# Designing a minibinder against a Nocardia DUF6968 protein

The target is a DUF6968 domain-containing protein from Nocardia cyriacigeorgica: MRMREFLGSPIAVRELTKDGHPVTVEIAQPDELDGGGGYGCSIRITGLPGPARVTTIGGLDSVHALTLALVWADQVLTQEGCLWEGNPHLGFAPGSNQ

The starting design is an 88-residue minibinder: RRRRRIRRRFLEILGFEPEDEAEEDRFFELIEKLVSIDNDEILKSFTDEEKALLQKAIGYDVELSEIDDSDFNQAAIALKLMFEFLEQ

Structure prediction before any mutation:
């Protein structure tokens, strides 16, 4: 998990809760990976135990990277037991978690 | 064969250069295992050495005694999703 030190400006933000505590999900603009292997989409999760974490999800182009990042966030945060507006359906990816 | 093309593309997206063919073979054995299991099986399916190799592939150098299960799980789900889409 090679973390980018800096997420850049987020293009989207979602506030969740876990056990009554806030969890913030920030999604960065997809950008070309160093070395030209494809595109990356970084997601920063703040409020889970430990320091804020930035994960970069790779894809074939910017749309693919964004889509995979949303699916990734949905799966990881569902596993963490996060709620969106009190609901276990987090809504990051259409049709997932249904 | 498509398998080699997909594996090369995956390594390019990761920016991962295995040290030799043996490391590359071990890595893809772990990836194939990872895509074959459900997400709730990930943490109990890998040894610390296997976890370290998977995390190395995404540019994360970690000592075996410092592997955090949450960090590993999040990285593993990312690797699984990226590889599954390349196979489509």
């Amino acid at each position: 998990m090679r973390m980018r030190e800096f997420l850049g400006s987020p293009i989207a933000v979602r506030e969740l809760t876990k056990d009554g505590h806030p969890v913030t999900v920030e999604i960065a603009q997809p950008d070309e990976l160093d070395g030209g292997g494809g595109y990356g989409c970084s997601i920063r999760i703040t409020g889970l135990p430990g320091p804020a974490r930035v994960t970069t999800i790779g894809g074939l182009d910017s749309v693919h990277a964004l889509t995979l990042a949303l699916v990734w966030a949905d799966q990881v945060l569902t596993q963490e037991g996060c709620l969106w507006e009190g609901n276990p359906h987090l809504g990051f990816a259409p049709g997932s978690n249904q | 064969r498509r398998r080699r093309r997909i594996r090369r593309r995956f390594l390019e997206i990761l920016g991962f250069e295995p040290e030799d063919e043996a490391e590359e073979d071990r890595f893809f054995e772990l990836i194939e295992k990872l895509v074959s299991i459900d997400n709730d099986e990930i943490l109990k399916s890998f040894t610390d050495e296997e976890k370290a190799l998977l995390q190395k592939a995404i540019g994360y150098d970690v000592e075996l005694s410092e592997i955090d299960d949450s960090d590993f799980n999040q990285a593993a789900i990312a690797l699984k999703l990226m590889f599954e889409f390349l196979e489509q």

The site combines a helical face of the target, including H64, L68, V71, W72 and V76, with neighboring strands and loops. Binder helix 5 lays I77, L81, M82, F85 and L86 against this largely nonpolar surface. Polar contacts link binder D68 and D71 to target R53, and binder N39 and N73 to target Q75 and Q79, respectively. All structures and binding effects here are computed, not measured.

## Trial 1: E12R

For binding to the target, E12R is predicted to be inconsequential. In binder helix 1, glutamate only grazes target G37, whereas arginine rests against it. Meanwhile, binder R9 loses its hydrogen bond to the G37 backbone, and binder D68 its salt bridge to target R53. These changes may cancel, and E12 stays.

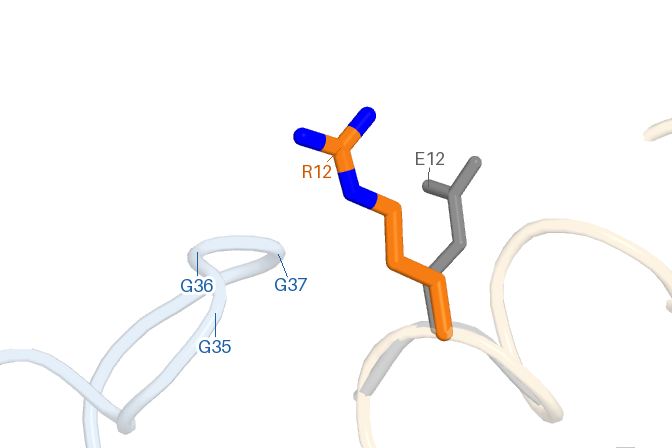
E12R near target G35, G36 and G37, with the old side chain gray, the new one orange and target residues blue. The close-ups each come from a single predicted structure, whose polar contacts are dashed; the discussion ignores those that don't recur across predictions.

## Trial 2: I77L

Put simply, I77L is expected to make this binder stick less tightly. Isoleucine in helix 5 touches target W72 and V76, but leucine keeps only V76, and binder N39 loses its hydrogen bond to target Q75. Since these side chains are isomers, shape probably matters here.

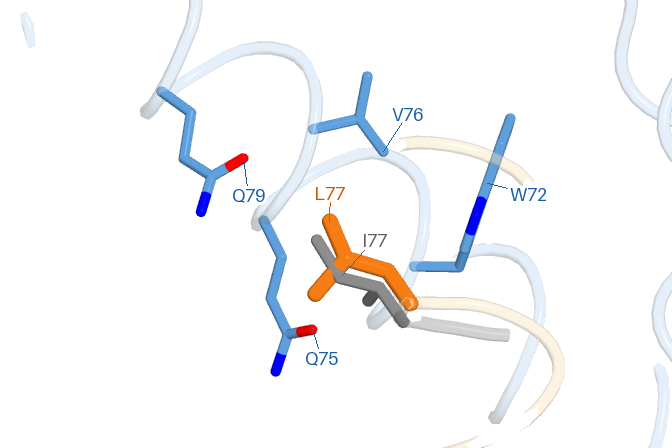
I77L beside target W72, Q75, V76 and Q79.

## Trial 3: I77R

As for I77R, the binder ends up with far worse predicted binding. No reliable bound arrangement emerges, so the new contacts are unknown. A long, charged side chain probably suits target W72 and V76 much less well than isoleucine does.

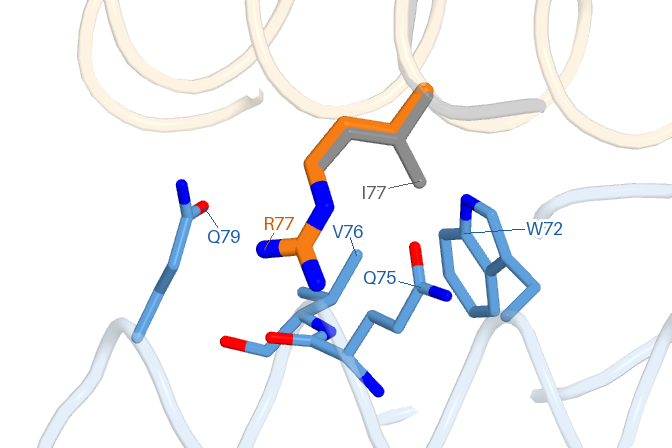
I77R laid onto the earlier design's pose, near target W72 and V76.

## Trial 4: I13V

The computed consequence of I13V is weakened binding. Both side chains reach from helix 1 to target G58, so the contacts do not explain the loss. The shorter valine may cover the glycine less fully.

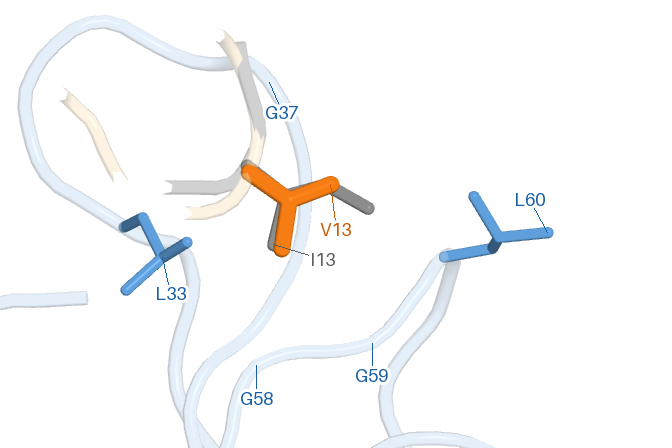
I13V near target G58, G59 and L60.

## Trial 5: I58A

Here I58A raises predicted binding. Isoleucine in helix 4 lies against target M1, and its backbone hydrogen bonds to that of target R2. Alanine only brushes target M1, R2 and M3. Lighter contact does not explain the gain, though a smaller side chain might accommodate the target's N-terminus more easily. I58A is carried forward in the best design so far.

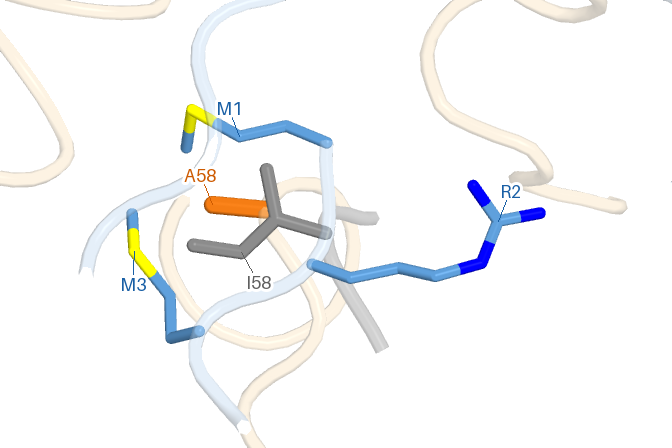
I58A beside target M1, R2 and M3.

## Trial 6: A78W

For binding to the target, A78W is predicted to be very harmful. Alanine in helix 5 touches target M1. Tryptophan keeps that contact, reaches target W72 and hydrogen bonds to the target T56 backbone. Hydrogen bonds also appear from the binder L14 backbone to target R2, and from binder S70 to target E80.

However, binder R9 and I13 lose their packing against target L60 and G58, and binder N73 loses its hydrogen bond to target Q79. The bulky ring probably shifts the fit of the whole interface.

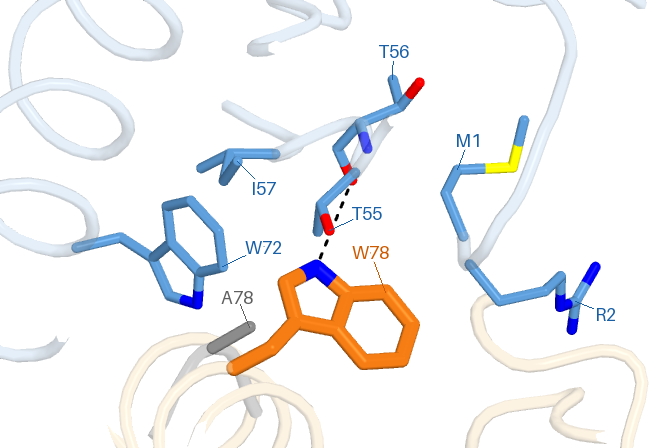
A78W among target M1, T56, I57 and W72.

## Trial 7: D71Y

Put simply, D71Y loosens the binder's predicted hold. Aspartate in helix 5 forms a salt bridge with target R53. Tyrosine instead leans on target P51 and R53 and hydrogen bonds to the P51 backbone. Binder D68 also loses its bridge to R53, and binder I77 loses a contact with target Q75. The added packing apparently cannot replace charge pairing.

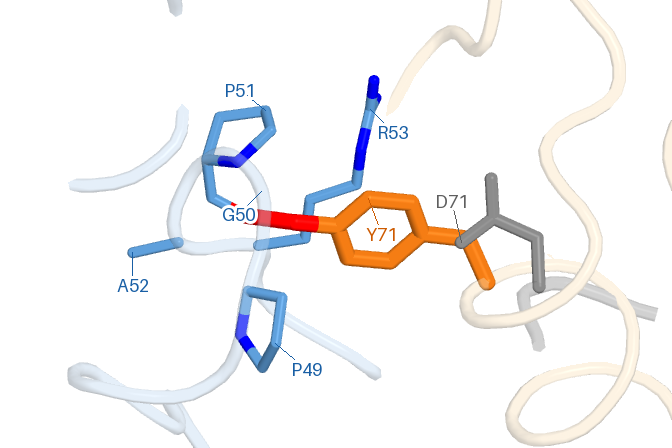
D71Y near target P51, A52 and R53.

## Trial 8: N39Q

As for N39Q, the modelled binder ends up binding worse. Asparagine in helix 3 hydrogen bonds to target Q75, while glutamine merely rests against target Q75 and Q79. The extra methylene probably moves the amide out of bonding position.

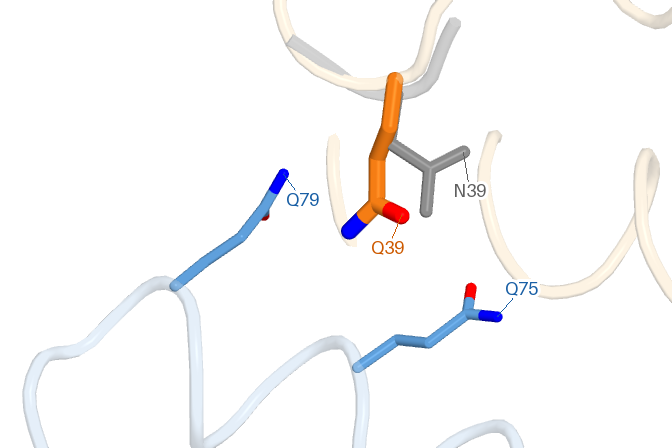
N39Q beside target Q75 and Q79.

## Trial 9: F85L

The expected consequence of F85L is weaker binding. Either residue in helix 5 contacts target H64 and L68, leaving the cause unclear. The broad aromatic ring may cover this patch better.

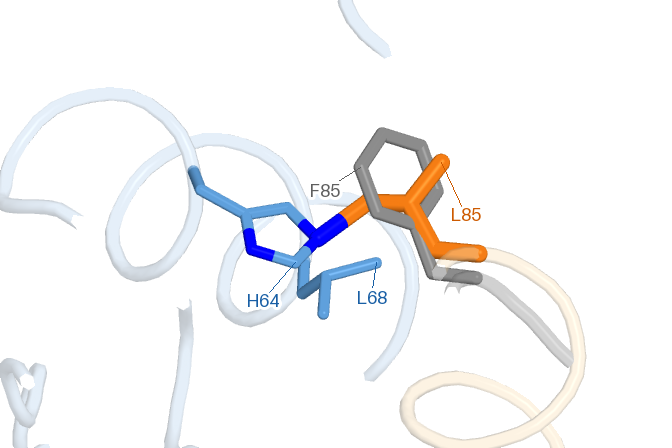
F85L beside target H64 and L68.

## Trial 10: L81D

Here L81D sharply lowers computed binding, and the binder cannot be placed with confidence. Leucine in helix 5 nestles against target V71, W72 and Q75. Burying a carboxylate there would probably mean shedding water with no opposite charge to compensate.

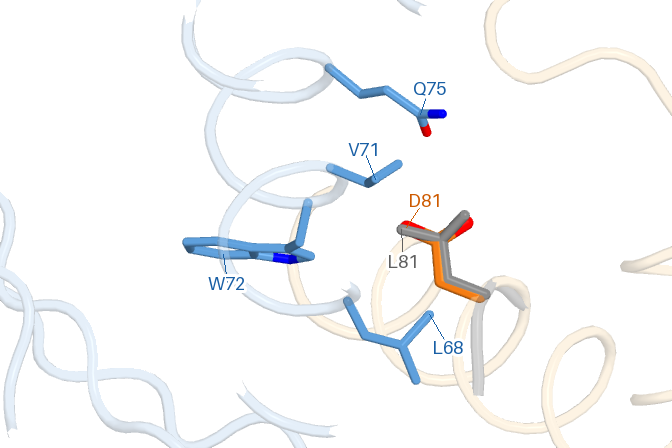
L81D laid onto the earlier design's pose, near target V71, W72 and Q75.

## Trial 11: M82R

For predicted binding, M82R is severely harmful. Methionine in helix 5 fits against target M1, I57 and G58, whereas the arginine variant gives no dependable complex. Both side chains are long and flexible, so charge is the likelier problem.

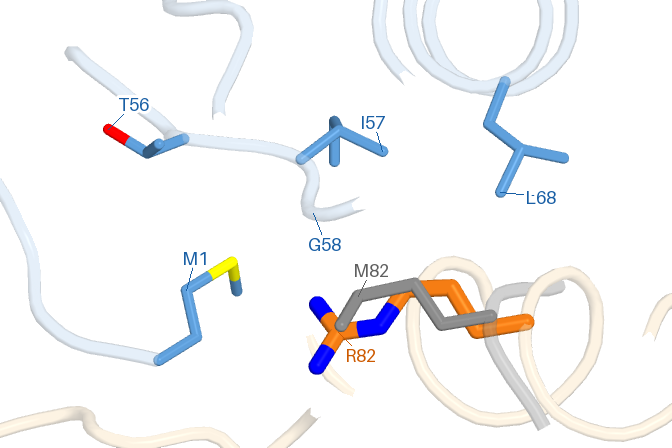
M82R near target M1, I57 and G58.

## Trial 12: I77Q

Put simply, I77Q is predicted to make the binder stick far less tightly. Isoleucine contacts target W72, Q75 and V76 in the best design so far. Glutamine keeps V76 and hydrogen bonds to target Q75 and Q79, but leaves W72.

Binder S70 gains a hydrogen bond to target E80, while binder N39 and D68 lose their bonds to target Q75 and R53. New polar contacts seem a poor exchange for nonpolar packing on the tryptophan.

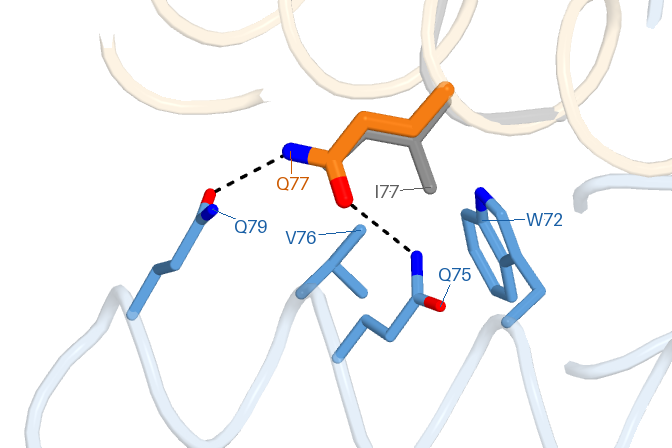
I77Q beside target W72, Q75, V76 and Q79.

## Trial 13: D68F

With D68F, the binder is expected to end up binding worse. This loop position trades a salt bridge to target R53 for a glancing contact with target G50. Phenylalanine apparently finds little surface to cover in return for the lost charge.

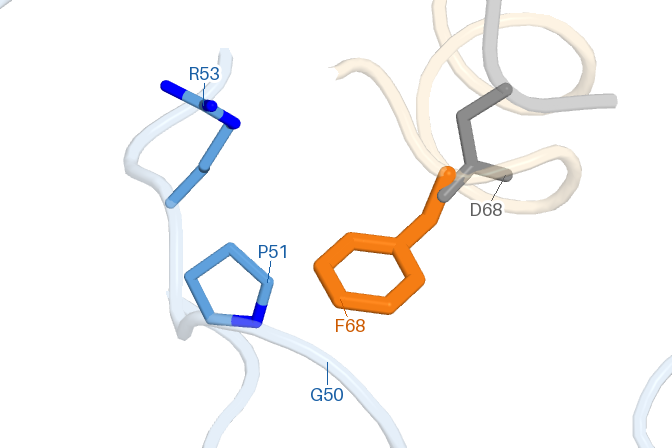
D68F near target G50, P51 and R53.

## Trial 14: I77S

The modelled consequence of I77S is greatly weakened binding. Where isoleucine sits against target W72, Q75 and V76, serine scarcely reaches W72 and V76. A new hydrogen bond from binder S70 to target E80 does not compensate. Together with leucine, arginine and glutamine, this suggests that nonpolar bulk matters most here and that shape refines the fit.

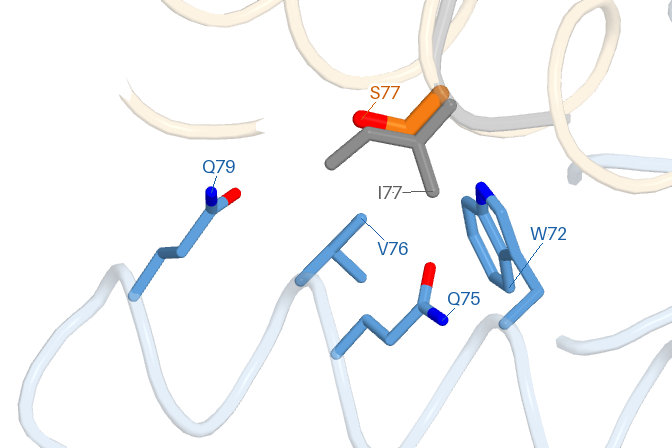
I77S near target W72, Q75, V76 and Q79.

## Trial 15: L81H

Here L81H lowers predicted binding steeply, leaving no trustworthy bound structure. Histidine's rigid, polar ring is probably a poor match for the space leucine fills against target V71, W72 and Q75. As with aspartate, the result points to a need for a nonpolar side chain.

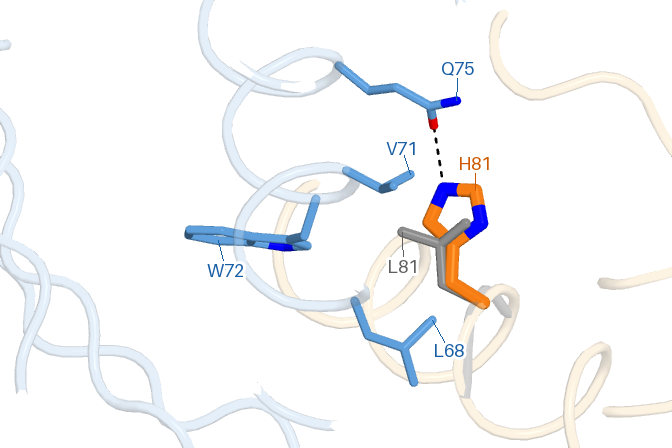
L81H laid onto the earlier design's pose, near target V71, W72 and Q75.

## Trial 16: Q74T

For binding to the target, Q74T is computed to be harmful. Threonine in helix 5 preserves the packing against target W72 and V76 and the hydrogen bond from the binder backbone to W72. These local contacts offer no explanation, but binder D68 loses its salt bridge to target R53, which may contribute.

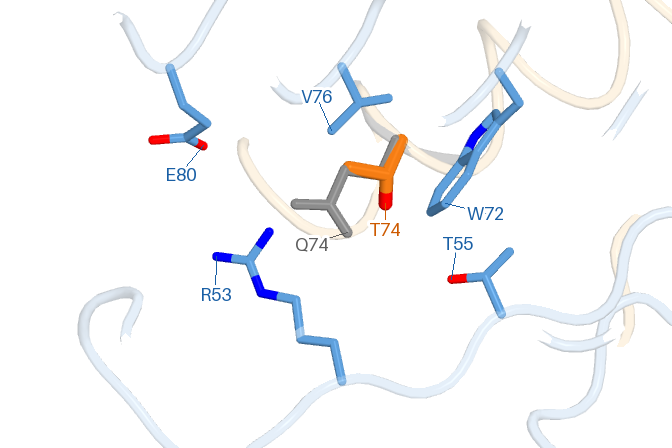
Q74T among target R53, W72 and V76.

## Trial 17: S70R

Put simply, S70R is predicted to make this binder stick more tightly. Serine in helix 5 hydrogen bonds to target R53. Arginine extends along target L48, P49, R53 and E80 and forms a salt bridge with E80. These gains appear to outweigh the nearby positive charges of target K18 and R53 and the lost contact between binder I77 and target Q75. S70R joins I58A in the best design so far.

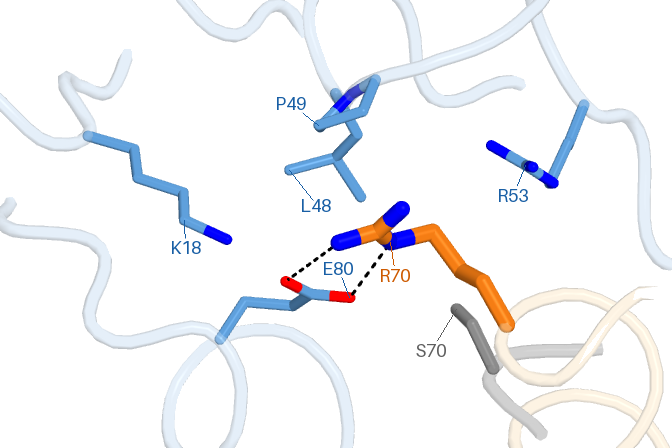
S70R among target K18, L48, P49, R53 and E80.

## Trial 18: D71N

Here D71N lowers expected binding. Asparagine still touches target R53 but cannot form aspartate's salt bridge, and binder R70 loses its packing against target E80. Since both tyrosine and this close neutral analogue fall short, the negative charge is probably what counts.

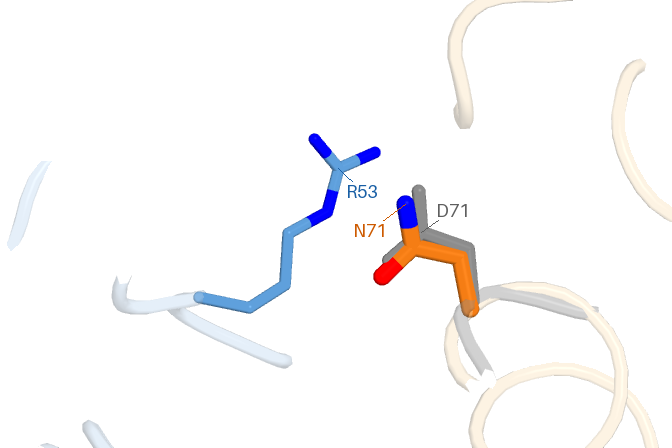
D71N beside target R53.

## The final design

The best design overall is I58A/S70R: RRRRRIRRRFLEILGFEPEDEAEEDRFFELIEKLVSIDNDEILKSFTDEEKALLQKAAGYDVELSEIDDRDFNQAAIALKLMFEFLEQ

Its predicted binding is far better than that of the starting design, and its interface is modelled with confidence.

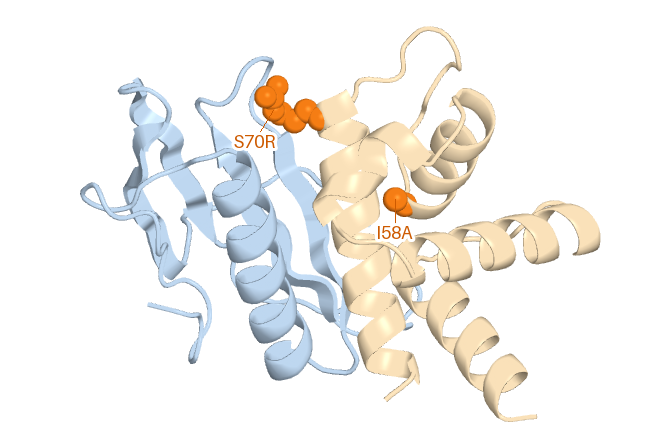
The final complex, with the target pale blue, the binder pale orange and the I58A/S70R side chains as orange spheres.

## What this target wants

The predictions favor a nonpolar core on binder helix 5: isoleucine at 77 and leucine at 81 around target W72, methionine at 82 against target M1, I57 and G58, and phenylalanine at 85 by target H64. Around this core, they prefer binder I13, N39 and Q74 to the alternatives tried. Alanine is preferred at binder positions 58 and 78, and A58 makes the backbone hydrogen bond to target R2 in the final model.

At the edge, the predictions favor complementary charges, with binder D68 and D71 facing target R53 and binder R70 reaching target E80. They argue against neutralizing those aspartates, and most strongly against a bulky ring at binder position 78, polar or charged side chains at 77 and 81, and arginine at 82.